User: What surface does this nanobody cover on its target, a rubrerythrin diiron-binding domain-containing protein from Geobacter?

Target: MARMSVDMMTVLHKCAEIELKSMELYDLYADCFTHDLDVARMWRRAAREEEDHANQFRLALKMRDGVIREVNLDPCRVEYILKELQFAIDRVKLSCPTLEEAFHSAIKLEEDLSGMHVQYVVDFEDEMCRKFFNALMMDDKIHVSRLREAYDRQTKTRDR

Starting nanobody: EVQLLESGGGEVQPGGSLRLSCAASGFTVSTHIMSWYRQAPGKQREWVSVILRFGGISYAESVKGRFTISRDNAKNTLYLQMSSLRAEDTAVYYCTSTRPSPGDRFEFEIYWGQGTLVTVKP

A model of the two together, with the target as the first chain:
Amino acid sequence: MARMSVDMMTVLHKCAEIELKSMELYDLYADCFTHDLDVARMWRRAAREEEDHANQFRLALKMRDGVIREVNLDPCRVEYILKELQFAIDRVKLSCPTLEEAFHSAIKLEEDLSGMHVQYVVDFEDEMCRKFFNALMMDDKIHVSRLREAYDRQTKTRDR
Amino acid sequence: EVQLLESGGGEVQPGGSLRLSCAASGFTVSTHIMSWYRQAPGKQREWVSVILRFGGISYAESVKGRFTISRDNAKNTLYLQMSSLRAEDTAVYYCTSTRPSPGDRFEFEIYWGQGTLVTVKP
């Protein structure tokens, strides 16, 4: 008997894929802006944070039978986000955006991903696992707020 | 060891064309972010163009439509085709190679060529 349902595993795999594609997009932005290393480092950091989110879904996929009760996410929403992410990645591989375009795209993406972190999507049967994943997200700020603050700093610096 | 050698600079009339070359050794140009920079006398160095590992390209606004960056993976060489040249394009042009640092995930390794002088006559 499978450890969790095929549907649950499929959604969790796609959630990890969404986070890995977000990481890829932000790494591409970092590469585009290497002529301003402060900007490039900012995008590299954002990419590593998405990698951390992907790893949380990967950990959930490795849980033993009886640890995960349910996965609460609409598969159609997941597929839509995957397609939009791949489209954005393909565009950057052809032509780098302006910094403003990159920020607006990232803020829009983070707004679309709101509530898709592992602690909101996965309903854990085991309370210790629930506490563990919640602790991984402790003190985590919404990426939208962080991106908006970074955008404001870049605009303020240029106004000087 | 990473080495970058620019060539193809020289004197040209306004409106003319030049092609700069950057021969790379010690790495494969397709595995690195390759860029052109320039520095005019008495001015700060400025970015001109970039080509990413998978082919994505970008240009500074001042050269967009006039300059074309490309690479030849078989010859391990980066190019900058310059056309419609203007007096303000007079500068030493530098080839660079950039990759994420292996020892620090937030840093970059950047290598610079020696530069090649482009002079657009008045």
């Amino acid at each position: 008997m499978a450890r969790m349902s095929v549907d649950m595993m499929t959604v969790l795999h796609k959630c990890a894929e969404i986070e890995l594609k977000s990481m890829e997009l932000y790494d591409l932005y970092a590469d585009c802006f290497t002529h301003d290393l402060d900007v490039a480092r900012m995008w590299r950091r954002a990419a590593r944070e998405e990698e951390d989110h992907a790893n949380q879904f990967r950990l959930a996929l490795k849980m033993r039978d009886g640890v995960i009760r349910e996965v609460n996410l609409d598969p159609c929403r997941v597929e839509y986000i995957l397609k939009e992410l791949q489209f954005a990645i393909d565009r950057v591989k052809l032509s780098c955006p302006t910094l403003e375009e990159a920020f607006h795209s990232a803020i829009k993406l983070e707004e679309d991903l709101s509530g898709m972190h592992v602690q909101y999507v996965v309903d854990f049967e085991d309370e210790m696992c629930r506490k563990f994943f919640n602790a991984l997200m402790m003190d985590d700020k919404i990426h939208v707020s962080r991106l908006r603050e970074a955008y404001d700093r870049q605009t303020k610096t240029r106004d000087r | 060891e990473v080495q970058l050698l620019e060539s193809g600079g020289g004197e040209v009339q306004p409106g003319g064309s030049l092609r700069l070359s950057c021969a790379a050794s010690g790495f494969t140009v397709s595995t690195h972010i390759m860029s052109w920079y320039r520095q005019a006398p008495g001015k700060q160095r400025e970015w001109v163009s970039v080509i990413l590992r998978f082919g994505g390209i970008s240009y500074a606004e001042s050269v967009k439509g006039r300059f074309t960056i490309s690479r030849d993976n078989a010859k391990n060489t980066l190019y900058l085709q310059m056309s419609s040249l203007r007096a303000e394009d007079t500068a030493v042009y530098y080839c660079t190679s950039t990759r994420p640092s292996p020892g620090d995930r937030f840093e970059f390794e950047i290598y610079w060529g020696q530069g090649t002088l482009v002079t657009v006559k008045p």

Model: It covers the target's helical stretches around Asp31 and from Leu37 to Arg48, the connecting loop with Thr34 and His35, and a patch from Val92 to Cys96. Numbering runs sequentially along each chain, without an antibody scheme. All structures and effects of sequence changes here come from computational prediction, not measurement.

User: What does Thr98Asn do in the binder's CDR3?

Model: It ranks far lower than the start, which remains the incumbent, the best design so far. Thr98 rests against target Thr34, whereas the variant cannot be placed reliably. The more polar asparagine may be a poor substitute for threonine's compact, branched shape.

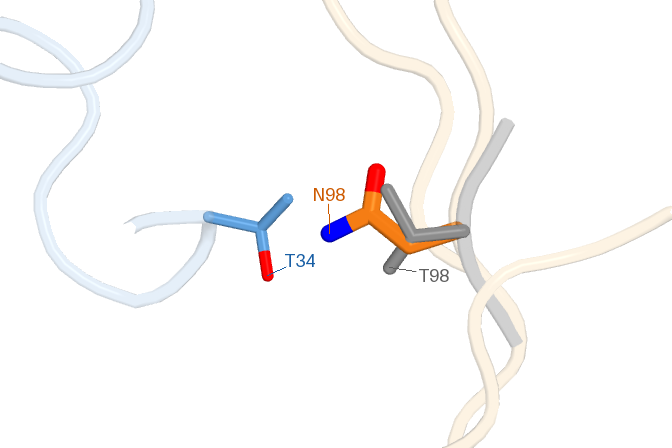
Thr98Asn beside target Thr34, with the old side chain gray, the new one orange and target residues blue. In every panel, a dashed line is a polar contact in that particular model; the discussion ignores those that don't recur across predictions.

User: And Phe54Pro/Phe106Tyr, in CDR2 and CDR3?

Model: The pair scores far above the start and becomes the incumbent. Phe54 touched target Leu28 and Lys93, and proline here keeps Lys93. Tyr106 lies against target Arg45 and Arg48, as phenylalanine did. Proline may stiffen CDR2, and tyrosine may suit the polar arginines, but neither change can be credited alone.

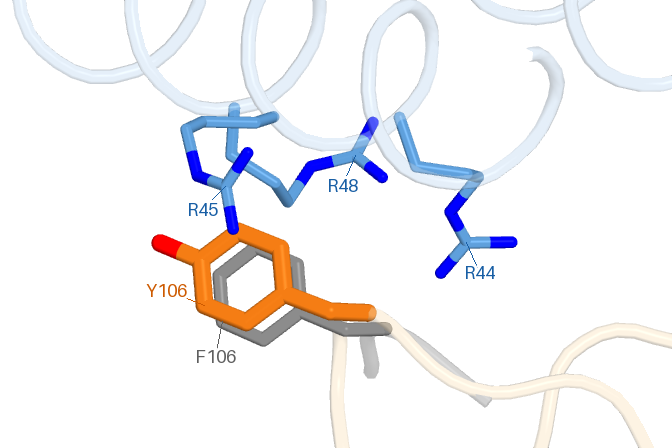
Phe106Tyr with target Arg44, Arg45 and Arg48.

User: What about Ile110Val in CDR3?

Model: It ranks about level, so isoleucine stays. The shorter valine loses steady contact with target Leu37, and binder Arg105 comes near the like-charged target Arg48. Apparently this Leu37 contact matters little.

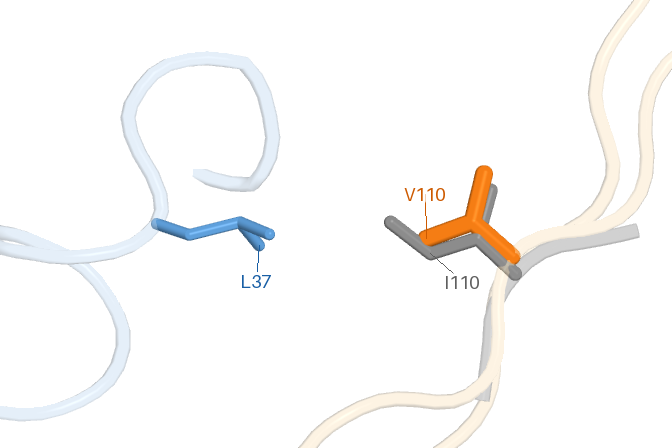
Ile110Val beside target Leu37.

User: How does Gly56Gln/Ile57Leu fare in CDR2?

Model: It is predicted to bind far more weakly and is dropped. In the incumbent, Gly56 and Ile57 form backbone-to-backbone hydrogen bonds with target Lys93 and Cys96, respectively. The variant has no dependable placement. Glycine may permit a backbone shape that glutamine disfavors, though the changes are not separated.

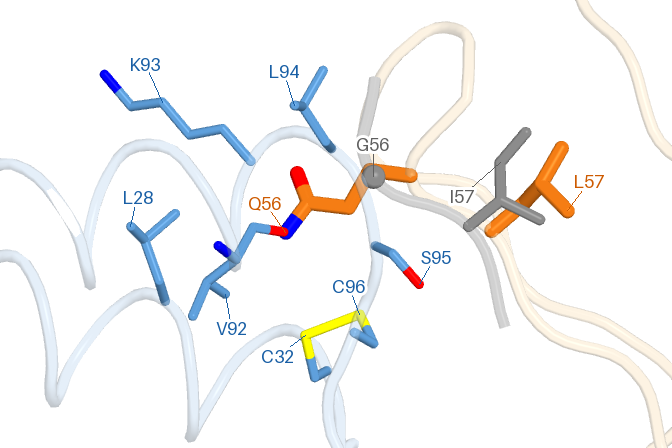
Gly56Gln/Ile57Leu with target Leu28, Cys32 and Val92 through Cys96.

User: And Leu52Arg/Tyr106Ile?

Model: The predicted effect is strongly negative, so neither is kept. Binder Leu52 nestled against target Asp31, Cys32 and Cys96, and binder Tyr106 against Arg45 and Arg48; now the whole arrangement is uncertain. A long, charged side chain beside the cysteines, the lost aromatic ring, or both could be responsible.

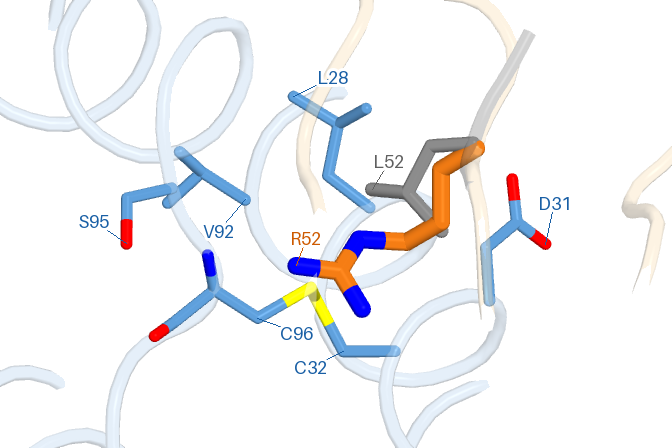
Leu52Arg, superimposed on the earlier design's pose, near target Asp31, Cys32 and Cys96.

User: What happens with Ser35Thr/Tyr106Trp?

Model: It scores far below the incumbent. In CDR1, Ser35 had no consistent contact, and threonine only grazes target Thr34. Tryptophan keeps target Arg48 but trades Arg45 for Arg44, while binder Glu107 stops packing against target Arg41. The larger ring may displace CDR3, although Thr35 could share the blame.

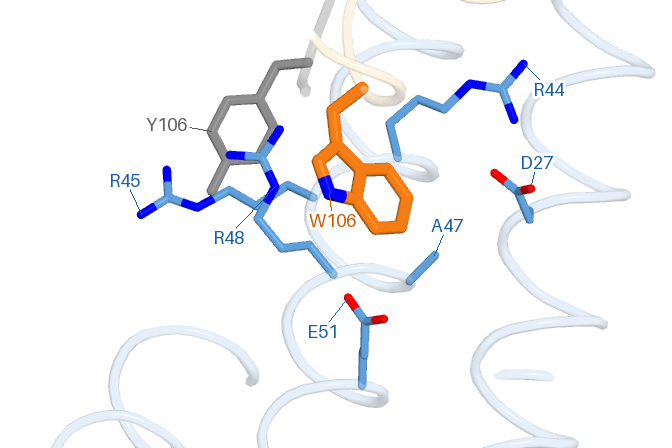
Tyr106Trp with nearby target residues, including Arg44, Arg45 and Arg48.

User: What about Phe108Thr in CDR3?

Model: It is predicted to diminish binding greatly. The ring sat among target Thr34, Leu37, Ala40 and Arg44, and threonine holds none of them steadily. Binder Tyr37, Thr98 and Glu107 also lose their packing against target His35, Thr34 and Arg41, suggesting that the ring seats the wider interface.

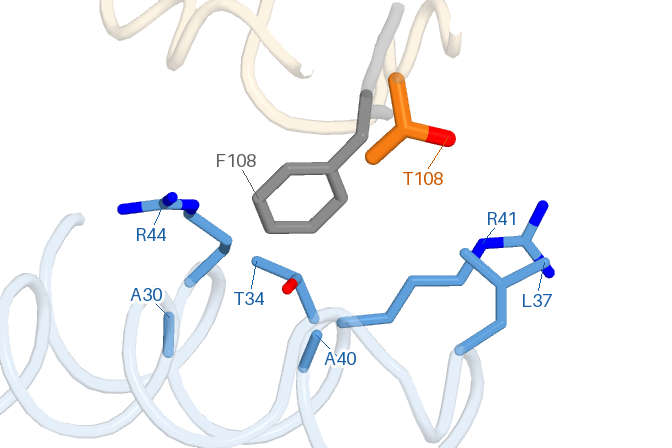
Phe108Thr amid target Thr34, Leu37, Ala40 and Arg44.

User: And Pro100Leu, in the same loop?

Model: This variant ranks far lower. Either residue touches target Arg44, but the surroundings shift. Binder Arg105 gains a salt bridge to target Glu51 while approaching the positive Arg48, and binder Glu107 loses its packing against target Arg41. Proline's rigidity plausibly keeps CDR3 in shape.

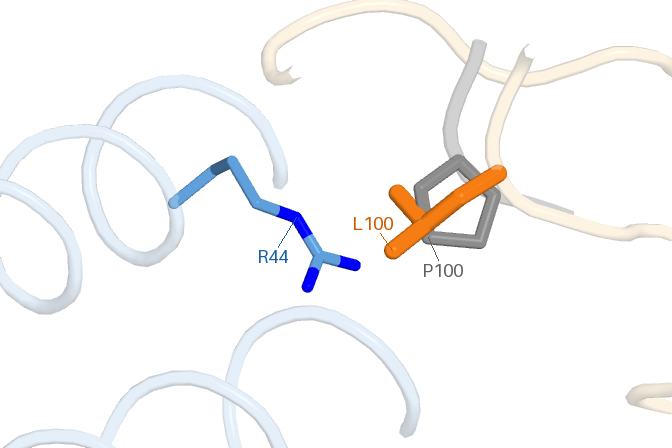
Pro100Leu beside target Arg44.

User: What does Phe108Tyr do?

Model: It is predicted to boost binding, and joins the incumbent. Tyrosine retains the ring's contacts with target Thr34, Leu37, Ala40 and Arg44, adds Ala30, and hydrogen-bonds to both the side chain and backbone of Asp31. The likely benefit is a hydroxyl that finds polar partners without sacrificing packing.

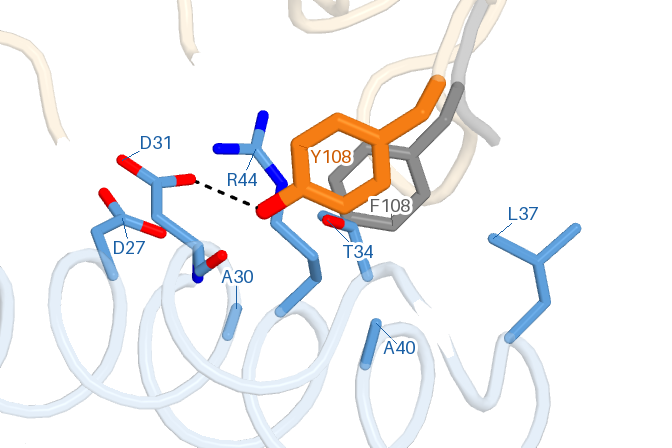
Phe108Tyr amid target Ala30, Asp31, Thr34, Leu37, Ala40 and Arg44.

User: How about Ile57Thr in CDR2?

Model: The predicted effect is neutral, and Ile57 stays. The backbone hydrogen bond to target Cys96 persists, as is reasonable for a bond that uses no side-chain atoms.

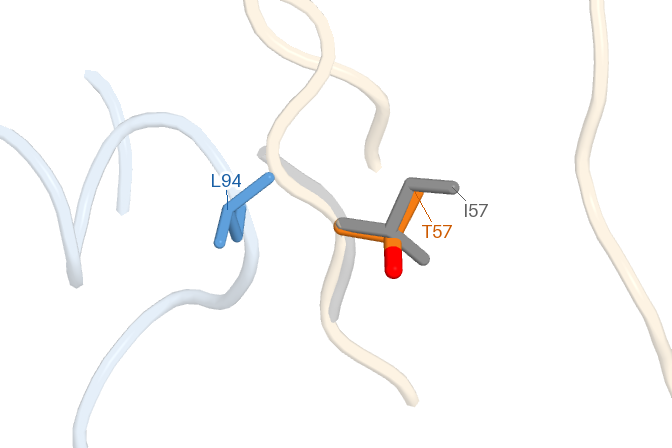
Ile57Thr beside target Leu94.

User: And nearby Gly55Gln?

Model: It scores far below the incumbent. Gly55 only brushed target Lys93 and Leu94. Glutamine gains a backbone hydrogen bond to Lys93, but binder Arg53 loses its salt bridge with target Asp31. Replacing glycine may reshape the loop at a cost the new bond cannot repay.

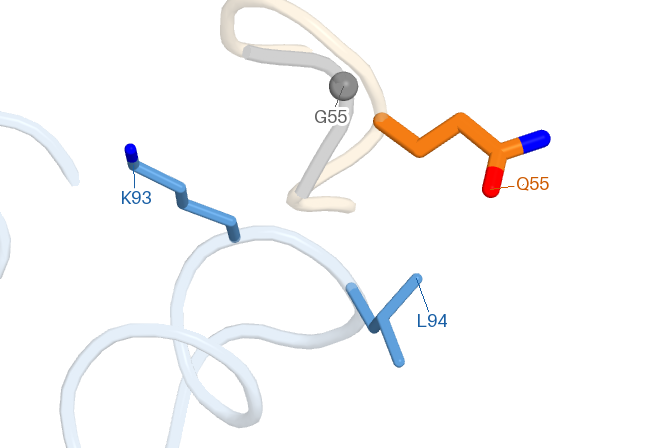
Gly55Gln with target Lys93 and Leu94.

User: What about Glu107Asp in CDR3?

Model: It ranks about the same, so glutamate remains. The shorter aspartate gives up packing against target Arg41 but preserves the salt bridge, suggesting that charge matters more than length here.

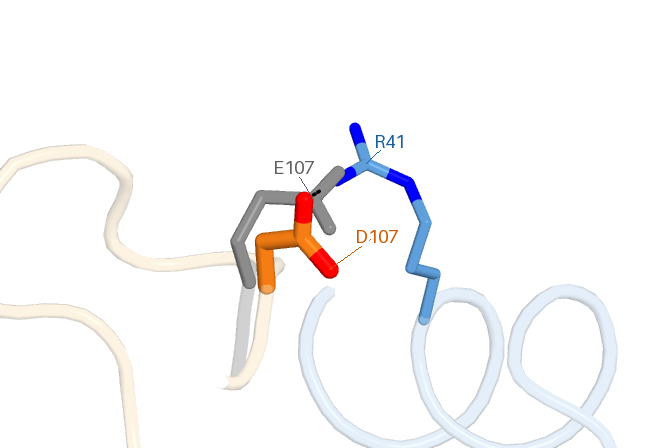
Glu107Asp beside target Arg41.

User: And Ile57Met?

Model: It scores on a par with the incumbent and is not adopted. Methionine, like isoleucine and threonine, maintains the backbone bond to target Cys96, so this position seems tolerant of quite different side chains.

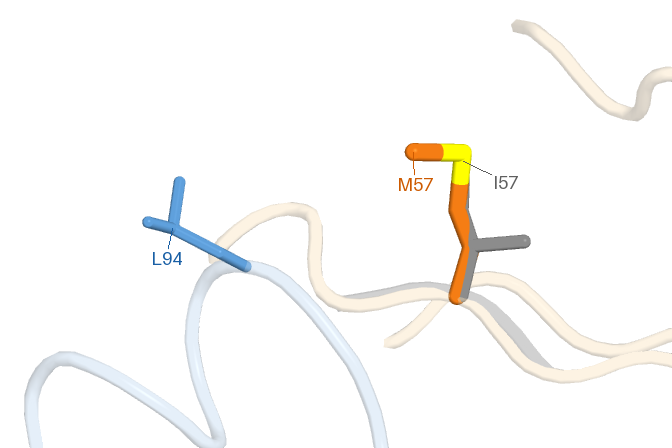
Ile57Met beside target Leu94.

User: How does Tyr108Asp fare?

Model: It is predicted to bind more weakly. Aspartate forms a salt bridge with target Arg44 but forfeits the ring's packing and its hydrogen bonds to Asp31. Binder Thr98 also loses target Thr34, while binder Pro100 and Arg105 lose their contacts with Arg44. Charge pairing apparently cannot replace a ring that fills this site.

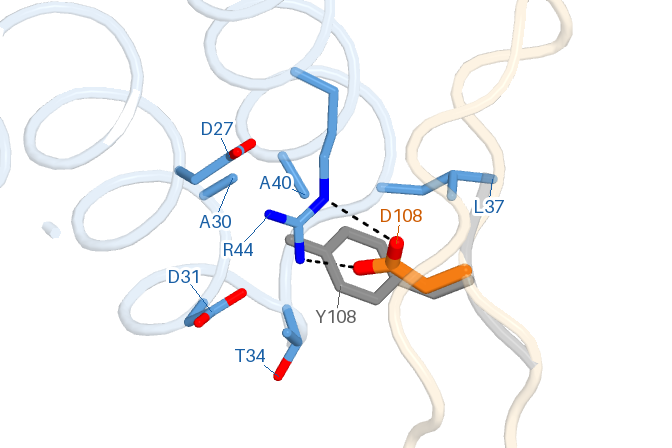
Tyr108Asp amid target Asp31, Thr34, Leu37, Ala40 and Arg44.

User: What about Arg105Tyr in CDR3?

Model: Predicted binding is essentially unchanged, and arginine stays. Tyrosine keeps the backbone hydrogen bond to target Arg44 and the contact with Arg48, adding packing against Arg44 and a hydrogen bond to Asp27. However, binder Tyr108 loses target Ala30 and its bond to the Asp31 backbone, so gains and losses may cancel.

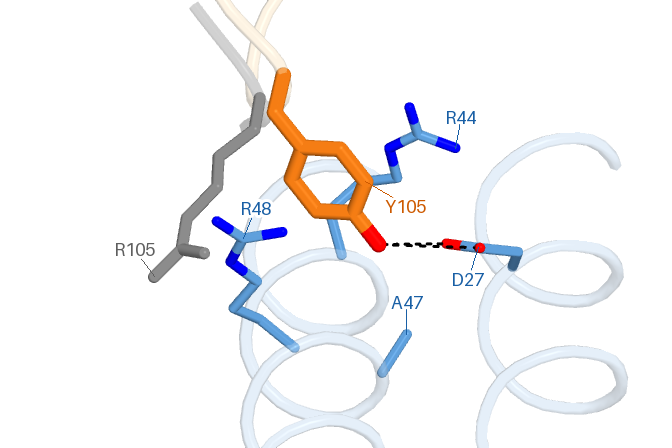
Arg105Tyr with target Asp27, Arg44, Ala47 and Arg48.

User: And Glu109Val?

Model: It ranks level with the incumbent, which stands. Neither side chain at this CDR3 position engages the target consistently, which probably explains the indifference.

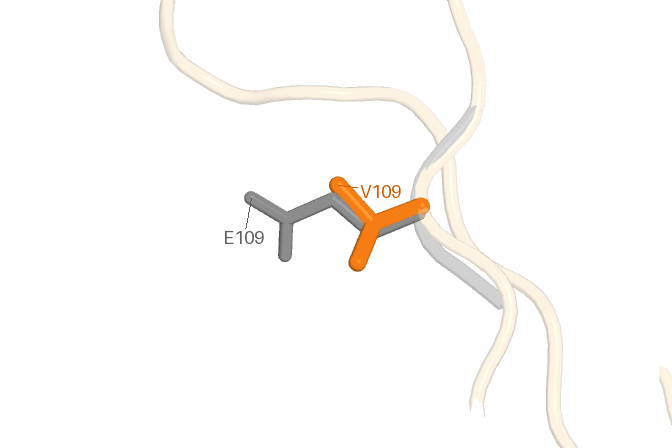
Glu109Val, with no target residue near enough to draw.

User: What happens with Gly55Asn/Pro100Asp?

Model: The predicted effect is strongly negative. Binder Gly55 skimmed target Lys93 and Leu94, and binder Pro100 leaned on Arg44; the variant yields no trustworthy arrangement. Other substitutions at each position also ranked far lower, so altered loop shape is plausible, though the contributions here cannot be separated.

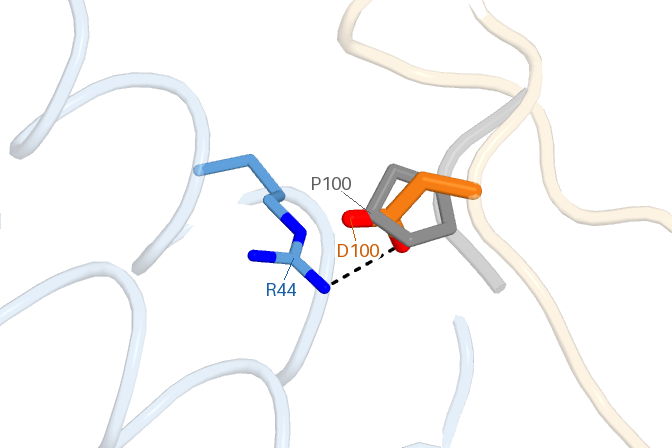
Pro100Asp beside target Arg44.

User: And Leu52Ile in CDR2?

Model: It scores about the same, so leucine is retained. Isoleucine covers the same target residues, Asp31, Cys32 and Cys96, so a similar hydrophobic side chain seems to serve. Binder Tyr108 loses its bond to the Asp31 backbone, hinting that this particular bond is dispensable.

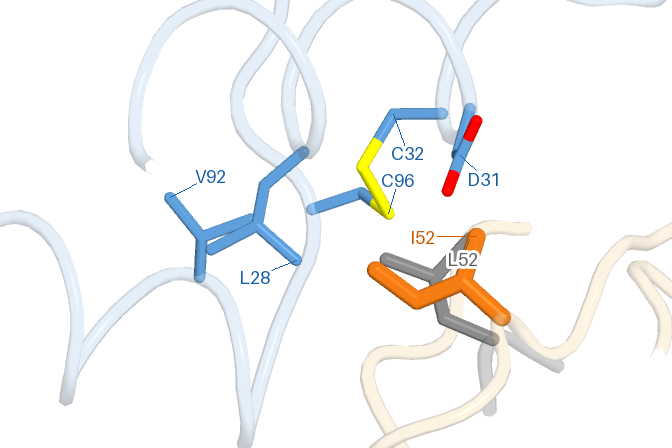
Leu52Ile with target Leu28, Asp31, Cys32, Val92 and Cys96.

User: Which design is best overall?

Model: The one carrying Phe54Pro/Phe106Tyr/Phe108Tyr. It ranks far higher than the start, and its interface is predicted with confidence.

Final nanobody: EVQLLESGGGEVQPGGSLRLSCAASGFTVSTHIMSWYRQAPGKQREWVSVILRPGGISYAESVKGRFTISRDNAKNTLYLQMSSLRAEDTAVYYCTSTRPSPGDRYEYEIYWGQGTLVTVKP

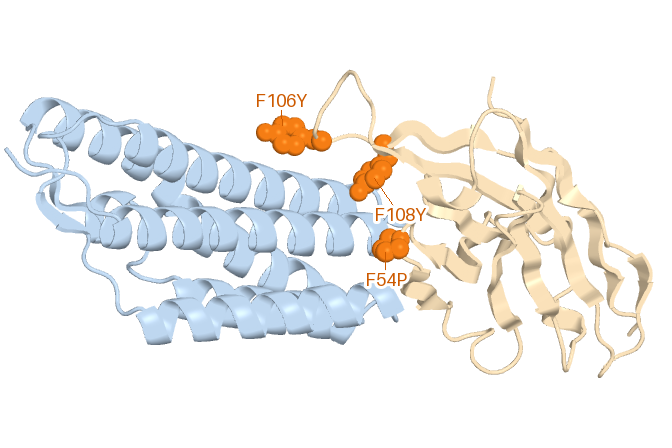
The final complex, with the target pale blue, the binder pale orange and side chains differing from the start as orange spheres.

User: So what does this target want from a binder?

Model: The predictions favor an aromatic ring at binder position 108, preferably tyrosine, filling the site among target Thr34, Leu37, Ala40 and Arg44 while hydrogen-bonding to Asp31. Around it, they favor binder Thr98 against target Thr34, Pro100 against target Arg44, and an acidic residue at 107 facing target Arg41. Binder Tyr106, along the target's arginines, and Pro54, against target Leu28 and Lys93 in the final model, are supported as a pair.

In CDR2, the favored arrangement has leucine or isoleucine at 52, Arg53 paired with target Asp31, and glycines at 55 and 56, in a loop whose backbone bonds to target Lys93 and Cys96. Framework Tyr37 and Trp47 cover target His35, though neither is varied. Binder positions 57, 105, 109 and 110 tolerate the single changes tried.

The predictions argue against small polar residues at 108, asparagine at 98, and replacing Gly55 or Pro100. Arginine at 52, glutamine at 56, and isoleucine or tryptophan at 106 are suspect too, though each appears only alongside another change. A new salt bridge or hydrogen bond is not expected to help if existing contacts are disrupted in exchange.